Q: The site on this Oscillospiraceae N-acetyltransferase mixes greasy and aromatic patches with acidic and basic side chains. How can a 67-residue minibinder cover the former while satisfying the latter?

Target sequence: MNTDITIRTRRLTLVPLSMKYLNSTCEYAMNAENARLMVYLPAESRKEVEDFIKSAQAQWALARPDICEFAVLLEGKHIGGITMYFEGDYTRGELGWIIHRDYWGRGYAAEAAKGMIDYFADAMKLKRFIAHCDEENQASARVMEKLGMTYVETHGGRFNRATDGERREKLYEIKLD

Starting binder: MDKKEIKIEKFKDEDGEEYYLVLLKYRGRIYSGIASDELTEEELREKIESLDFEEVLKEFGVFRLFP

A: Each candidate mutates the working design, the best binder so far, and is compared with it. All structures and binding effects here are model predictions, so experiments might show otherwise.

Q: Binder R64 forms salt bridges with target E87 and E94, and binder F66 touches target V39. Would R64I with F66A bind more firmly?

A: No, about as firmly in the prediction. I64 trades the bridges for packing on target V39 and Y40, while A66 keeps the old contacts. Their separate effects are unknown.

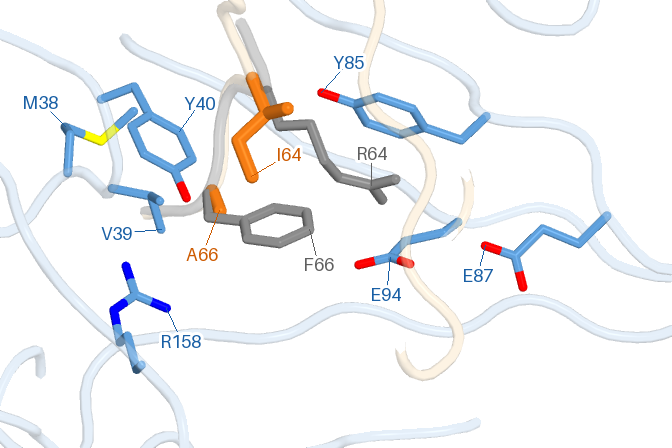
R64I and F66A near target V39, Y40 and E94, with old side chains gray, new ones orange and target residues blue. Dashes in these pictures mark polar contacts in a single prediction; only those that persist from model to model count as bonds in the text.

Q: Binder L65 sits against target M38, G96, W97 and I98. Does L65E lose affinity?

A: Yes, predicted affinity falls. The glutamate shifts to target Y40 and F52, near E69. Lost hydrophobic packing and charge repulsion probably both contribute.

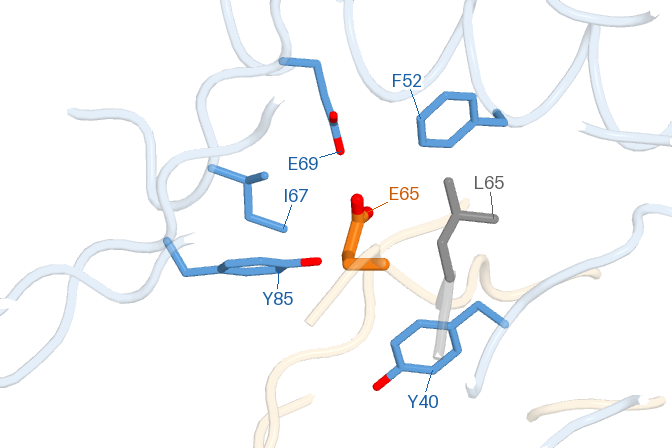
L65E near target Y40, F52 and E69, with the old binder overlaid on the new pose.

Q: Binder I30, on the third strand, meets target D66, I67, Y85 and E87. If the working design acquires I30L, where does binding go?

A: Probably nowhere. Leucine only grazes those residues, but its similar size and greasiness may suffice.

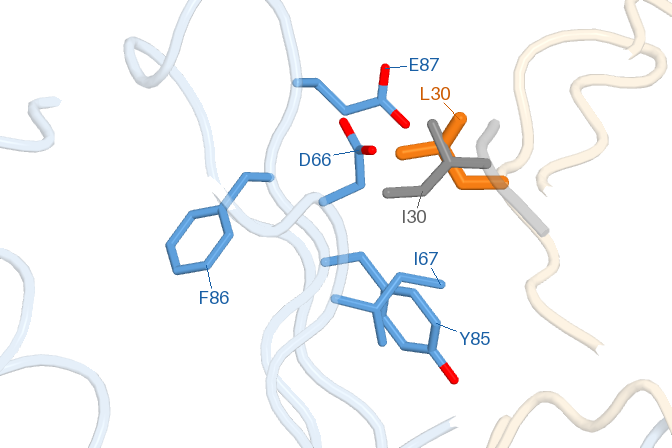
I30L beside target D66, I67 and Y85.

Q: Binder E9, on the first strand, brushes target L62. Which way does binding move with E9A?

A: It stays flat in the model. Alanine makes no lasting contact, suggesting the glutamate contributes little.

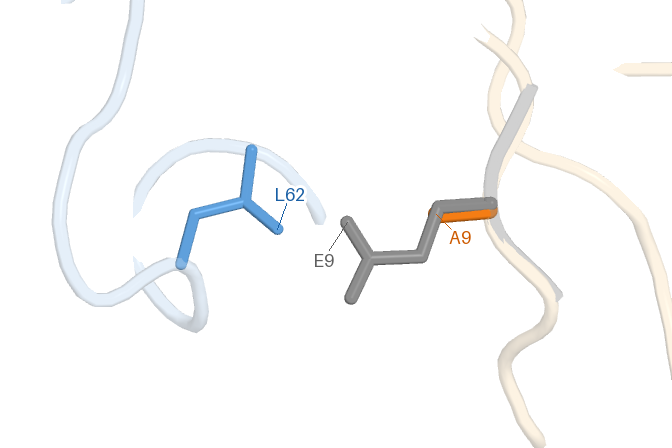
E9A beside target L62.

Q: Binder I34 lies against the target helix at D51, K54 and S55. Is I34T likely to hurt?

A: Yes, predicted binding weakens. The model cannot place this candidate reliably, so it is only a guess that smaller, polar threonine covers the helix poorly.

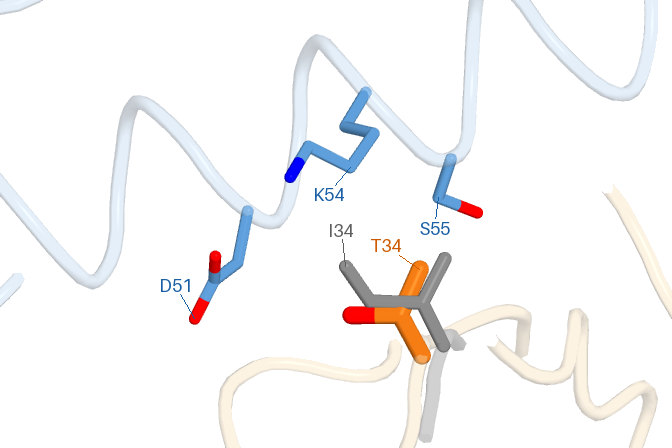
I34T with target D51, K54 and S55.

Q: Binder F66, in the tail, touches target V39, and its backbone hydrogen-bonds to R158. Would F66N hold the target more firmly?

A: Yes, far more firmly by prediction, and it becomes the working design. Asparagine keeps both contacts and adds hydrogen bonds to target E94 and the V39 backbone. A small amide seems to suit this polar spot better than a ring.

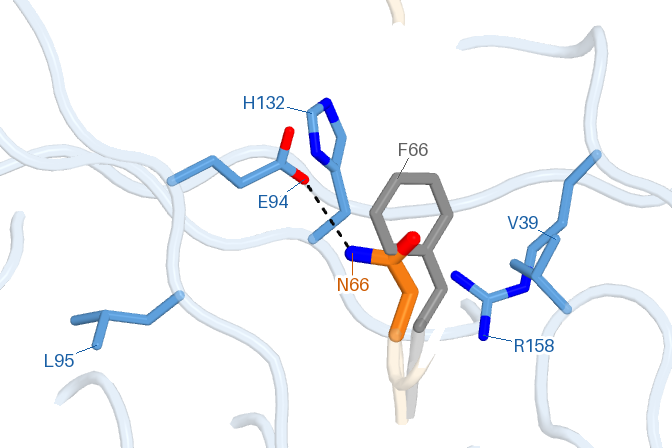
F66N among target V39, E94 and R158.

Q: Binder R64 now pairs with target E94, touches V39 and Y85, and bonds backbone to backbone with V39. Does R64M lose affinity?

A: Yes, the predicted loss is large. Methionine rests on target Y40 and Y85 without the salt bridge or backbone bond. Since the earlier R64I pair was tolerated, arginine may matter more alongside N66.

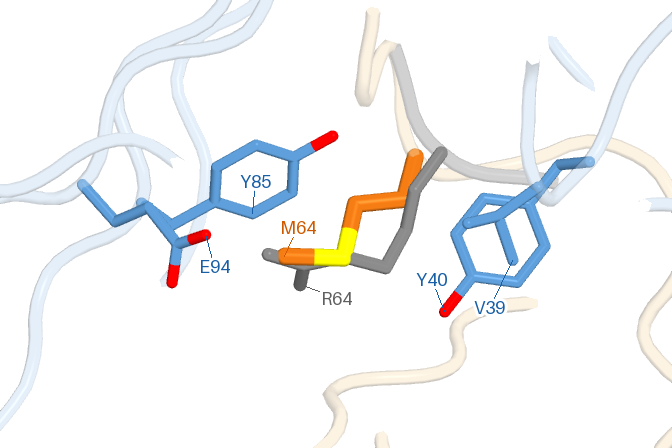
R64M near target Y40, Y85 and E94.

Q: Suppose that same arginine, paired with target E94, keeps its charge through R64K. Where does binding go?

A: Most likely far downward. Lysine retains only the contact with target Y85. Charge alone appears insufficient without arginine's reach and broad hydrogen-bonding tip.

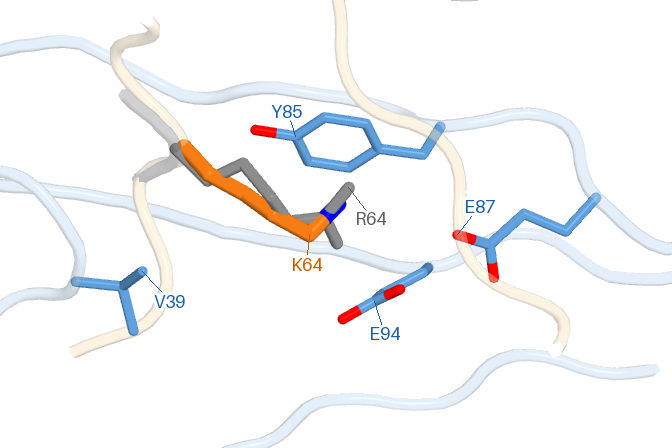
R64K near target V39, Y85 and E94.

Q: The binder's terminal P67 nestles against target W97 and S140, with backbone bonds to D134 and R158. Which way does P67Q move binding?

A: Sharply downward in the model. Glutamine hydrogen-bonds to target W97 and H132 but loses S140 and D134. Proline's rigid ring probably holds the tail in place.

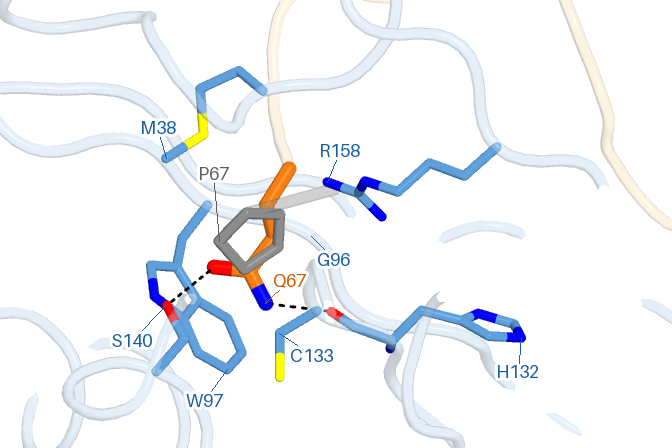
P67Q among target W97, H132 and S140.

Q: Binder Y31, on the third strand, leans on target Y40. Is Y31F likely to hurt?

A: Yes, the predicted damage is large. Phenylalanine still meets target Y40, and although nearby binder R29 and S32 lose hydrogen bonds, the contacts don't explain why the hydroxyl matters.

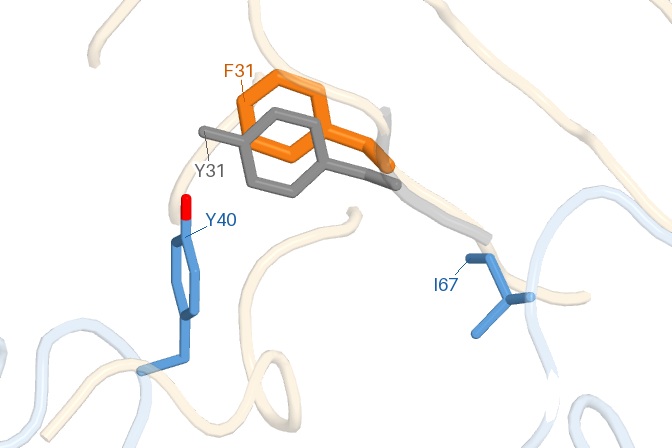
Y31F near target Y40 and I67.

Q: Binder Y19 touches target K54 in the starting design, and binder R64 pairs with target E94. Would Y19W with R64Y bind more firmly?

A: No, far less firmly by prediction. W19 meets target A58, and Y64 offers E94 only a neutral hydrogen bond. Losing arginine is a plausible cause, though tryptophan may share the blame.

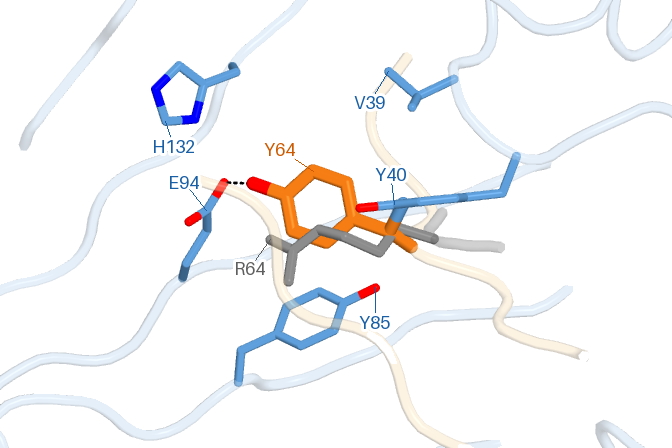
R64Y near target Y40, Y85 and E94.

Q: Binder R29 bonds to target H132 and E169, while binder I30 covers target D66, I67 and Y85. Does R29H with I30G lose affinity?

A: Yes, a great deal in the model. Both new residues scarcely reach the target. The missing salt bridge, the missing packing, or both could be responsible.

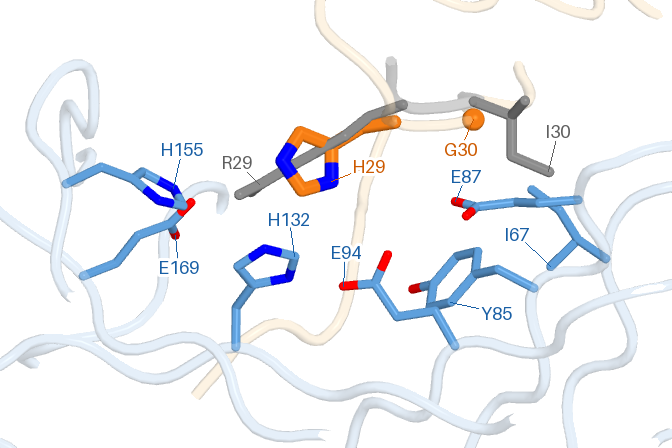
R29H and I30G near target I67, Y85, H132 and E169.

Q: Binder L57, in the second helix, rests on target Y40. If the working design acquires L57Y, where does binding go?

A: Most likely steeply downward. Tyrosine meets target V39 and F159 instead, perhaps because it is too bulky for the original space.

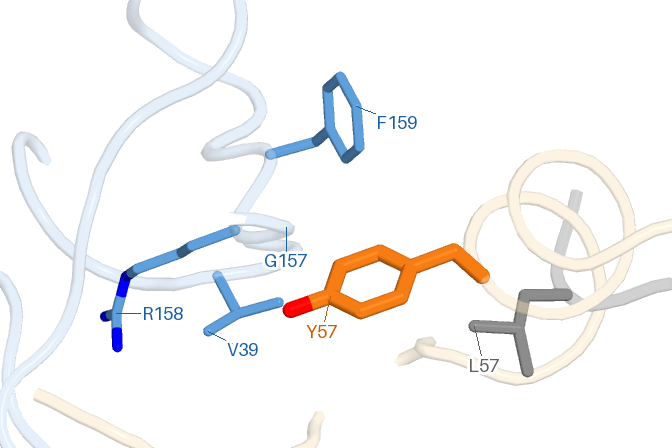
L57Y near target V39 and F159, with the old binder overlaid on the new pose.

Q: Binder L21 touches target A58 and L62, and binder E54 touches target Y40. Which way does L21Y with E54F move binding?

A: Far downward, as predicted. Y21 hydrogen-bonds to target Q59, which binder S32 releases, and F54 meets target F159. Either ring might disturb the fit.

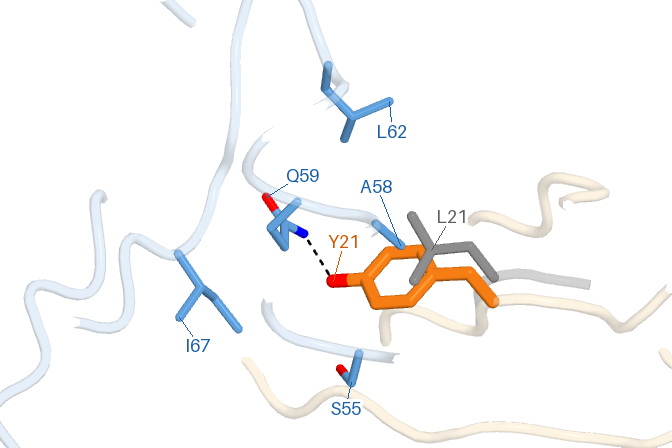
L21Y beside target S55, A58, Q59 and L62.

Q: Binder L57 meets target Y40, and binder F63 meets target Y40, L41 and F52. Is L57I with F63I likely to hurt?

A: No, predicted binding holds steady. I57 stays on target Y40, and I63 covers L41, E48 and F52, so hydrophobic packing seems preserved.

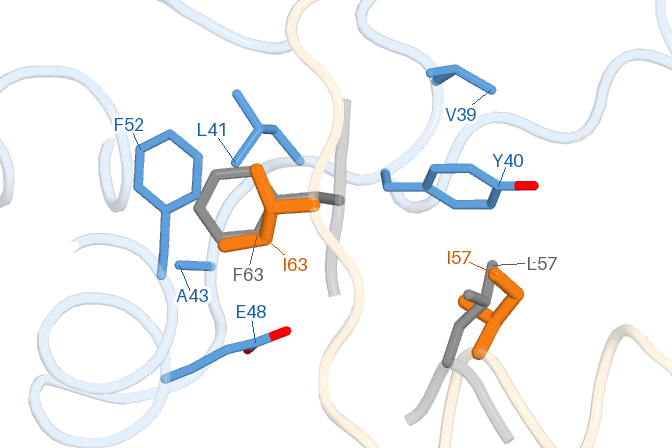
L57I and F63I near target Y40, L41 and F52.

Q: Binder I30 still sits on target D66, I67 and Y85. Would I30F bind more firmly?

A: No, far less firmly in the model. The ring adds target E87, but binder R29 and S32 lose hydrogen bonds. Its bulk may displace the strand.

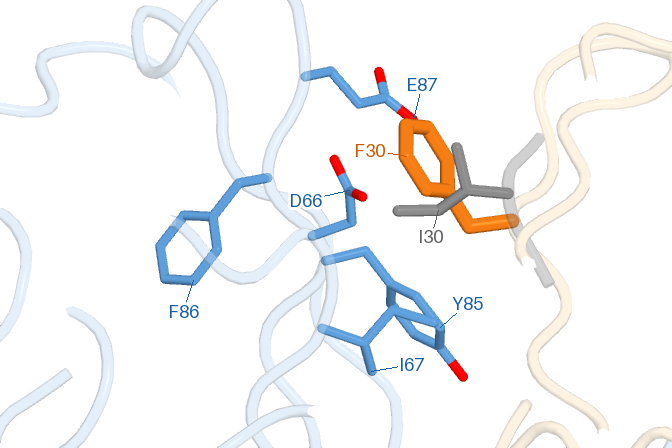
I30F among target D66, I67, Y85 and E87.

Q: Back at binder L57, against target Y40, does L57V lose affinity?

A: No, it gains predicted affinity and becomes the working design. Valine keeps target Y40, although binder N66 loses its backbone bond to target V39. A smaller side chain may seat better, but the contacts don't establish that.

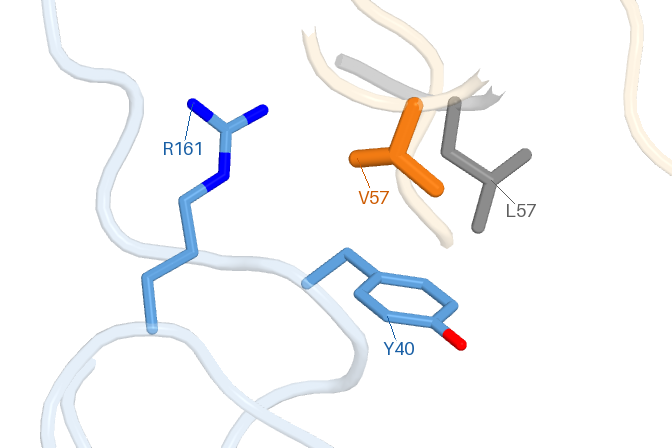
L57V near target Y40 and R161.

Q: Binder E9 grazes target L62, and binder G33 grazes target S55. If the working design acquires E9R and G33A, where does binding go?

A: Most likely upward, so both are carried forward. R9 lies against target L62, while A33 remains marginal. Binder E17 gains a salt bridge to target K54, and binder R29 bonds to the target G157 backbone. Arginine's packing or a stiffer strand could help, but neither mutation is isolated.

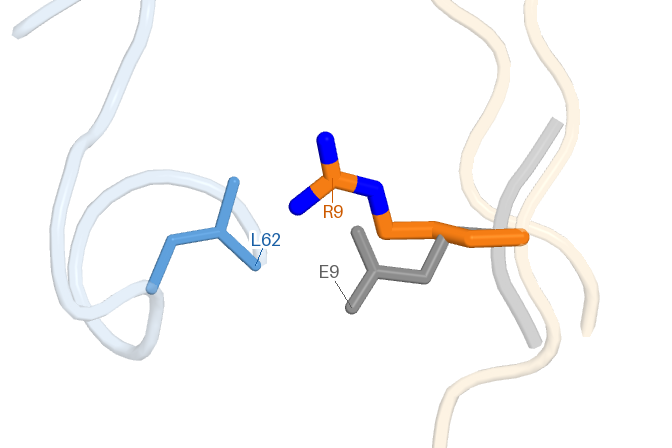
E9R beside target L62.

Q: Which design is best overall?

A: That one, carrying E9R, G33A, L57V and F66N. Its modelled interface is confident, and its predicted binding far exceeds the starting design's.

Final binder: MDKKEIKIRKFKDEDGEEYYLVLLKYRGRIYSAIASDELTEEELREKIESLDFEEVVKEFGVFRLNP

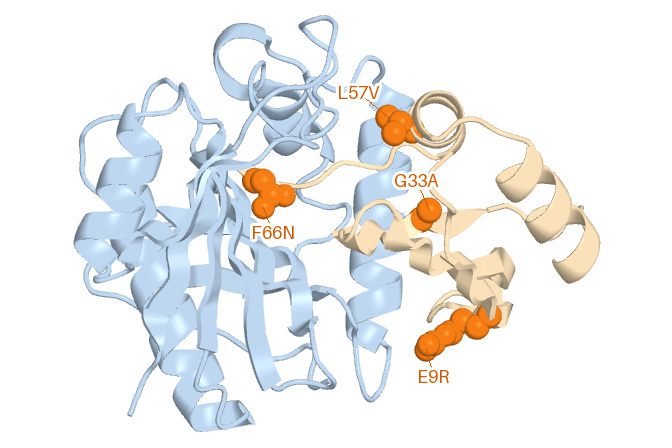
The final complex, with the target pale blue, the binder pale orange and the changed side chains as orange spheres.

Q: What does this target want from a binder?

A: The predictions favor a closely fitted tail: arginine at 64 and asparagine at 66 for target E94, leucine at 65 against target M38, W97 and I98, and proline at 67 by target W97 and S140.

Elsewhere on the binder, they favor medium aliphatic side chains at 30 and 34, with tyrosine at 31 and compact valine at 57 against target Y40. The best design also keeps R29 paired with target E169 and a hydrophobic residue at 63, though neither is tested alone.

They disfavor an acid at 65, threonine at 34, rings at 30 or 57, and replacing R64 once N66 is present. Extra contacts, like those of glutamine at 67, are no guarantee of better predicted binding.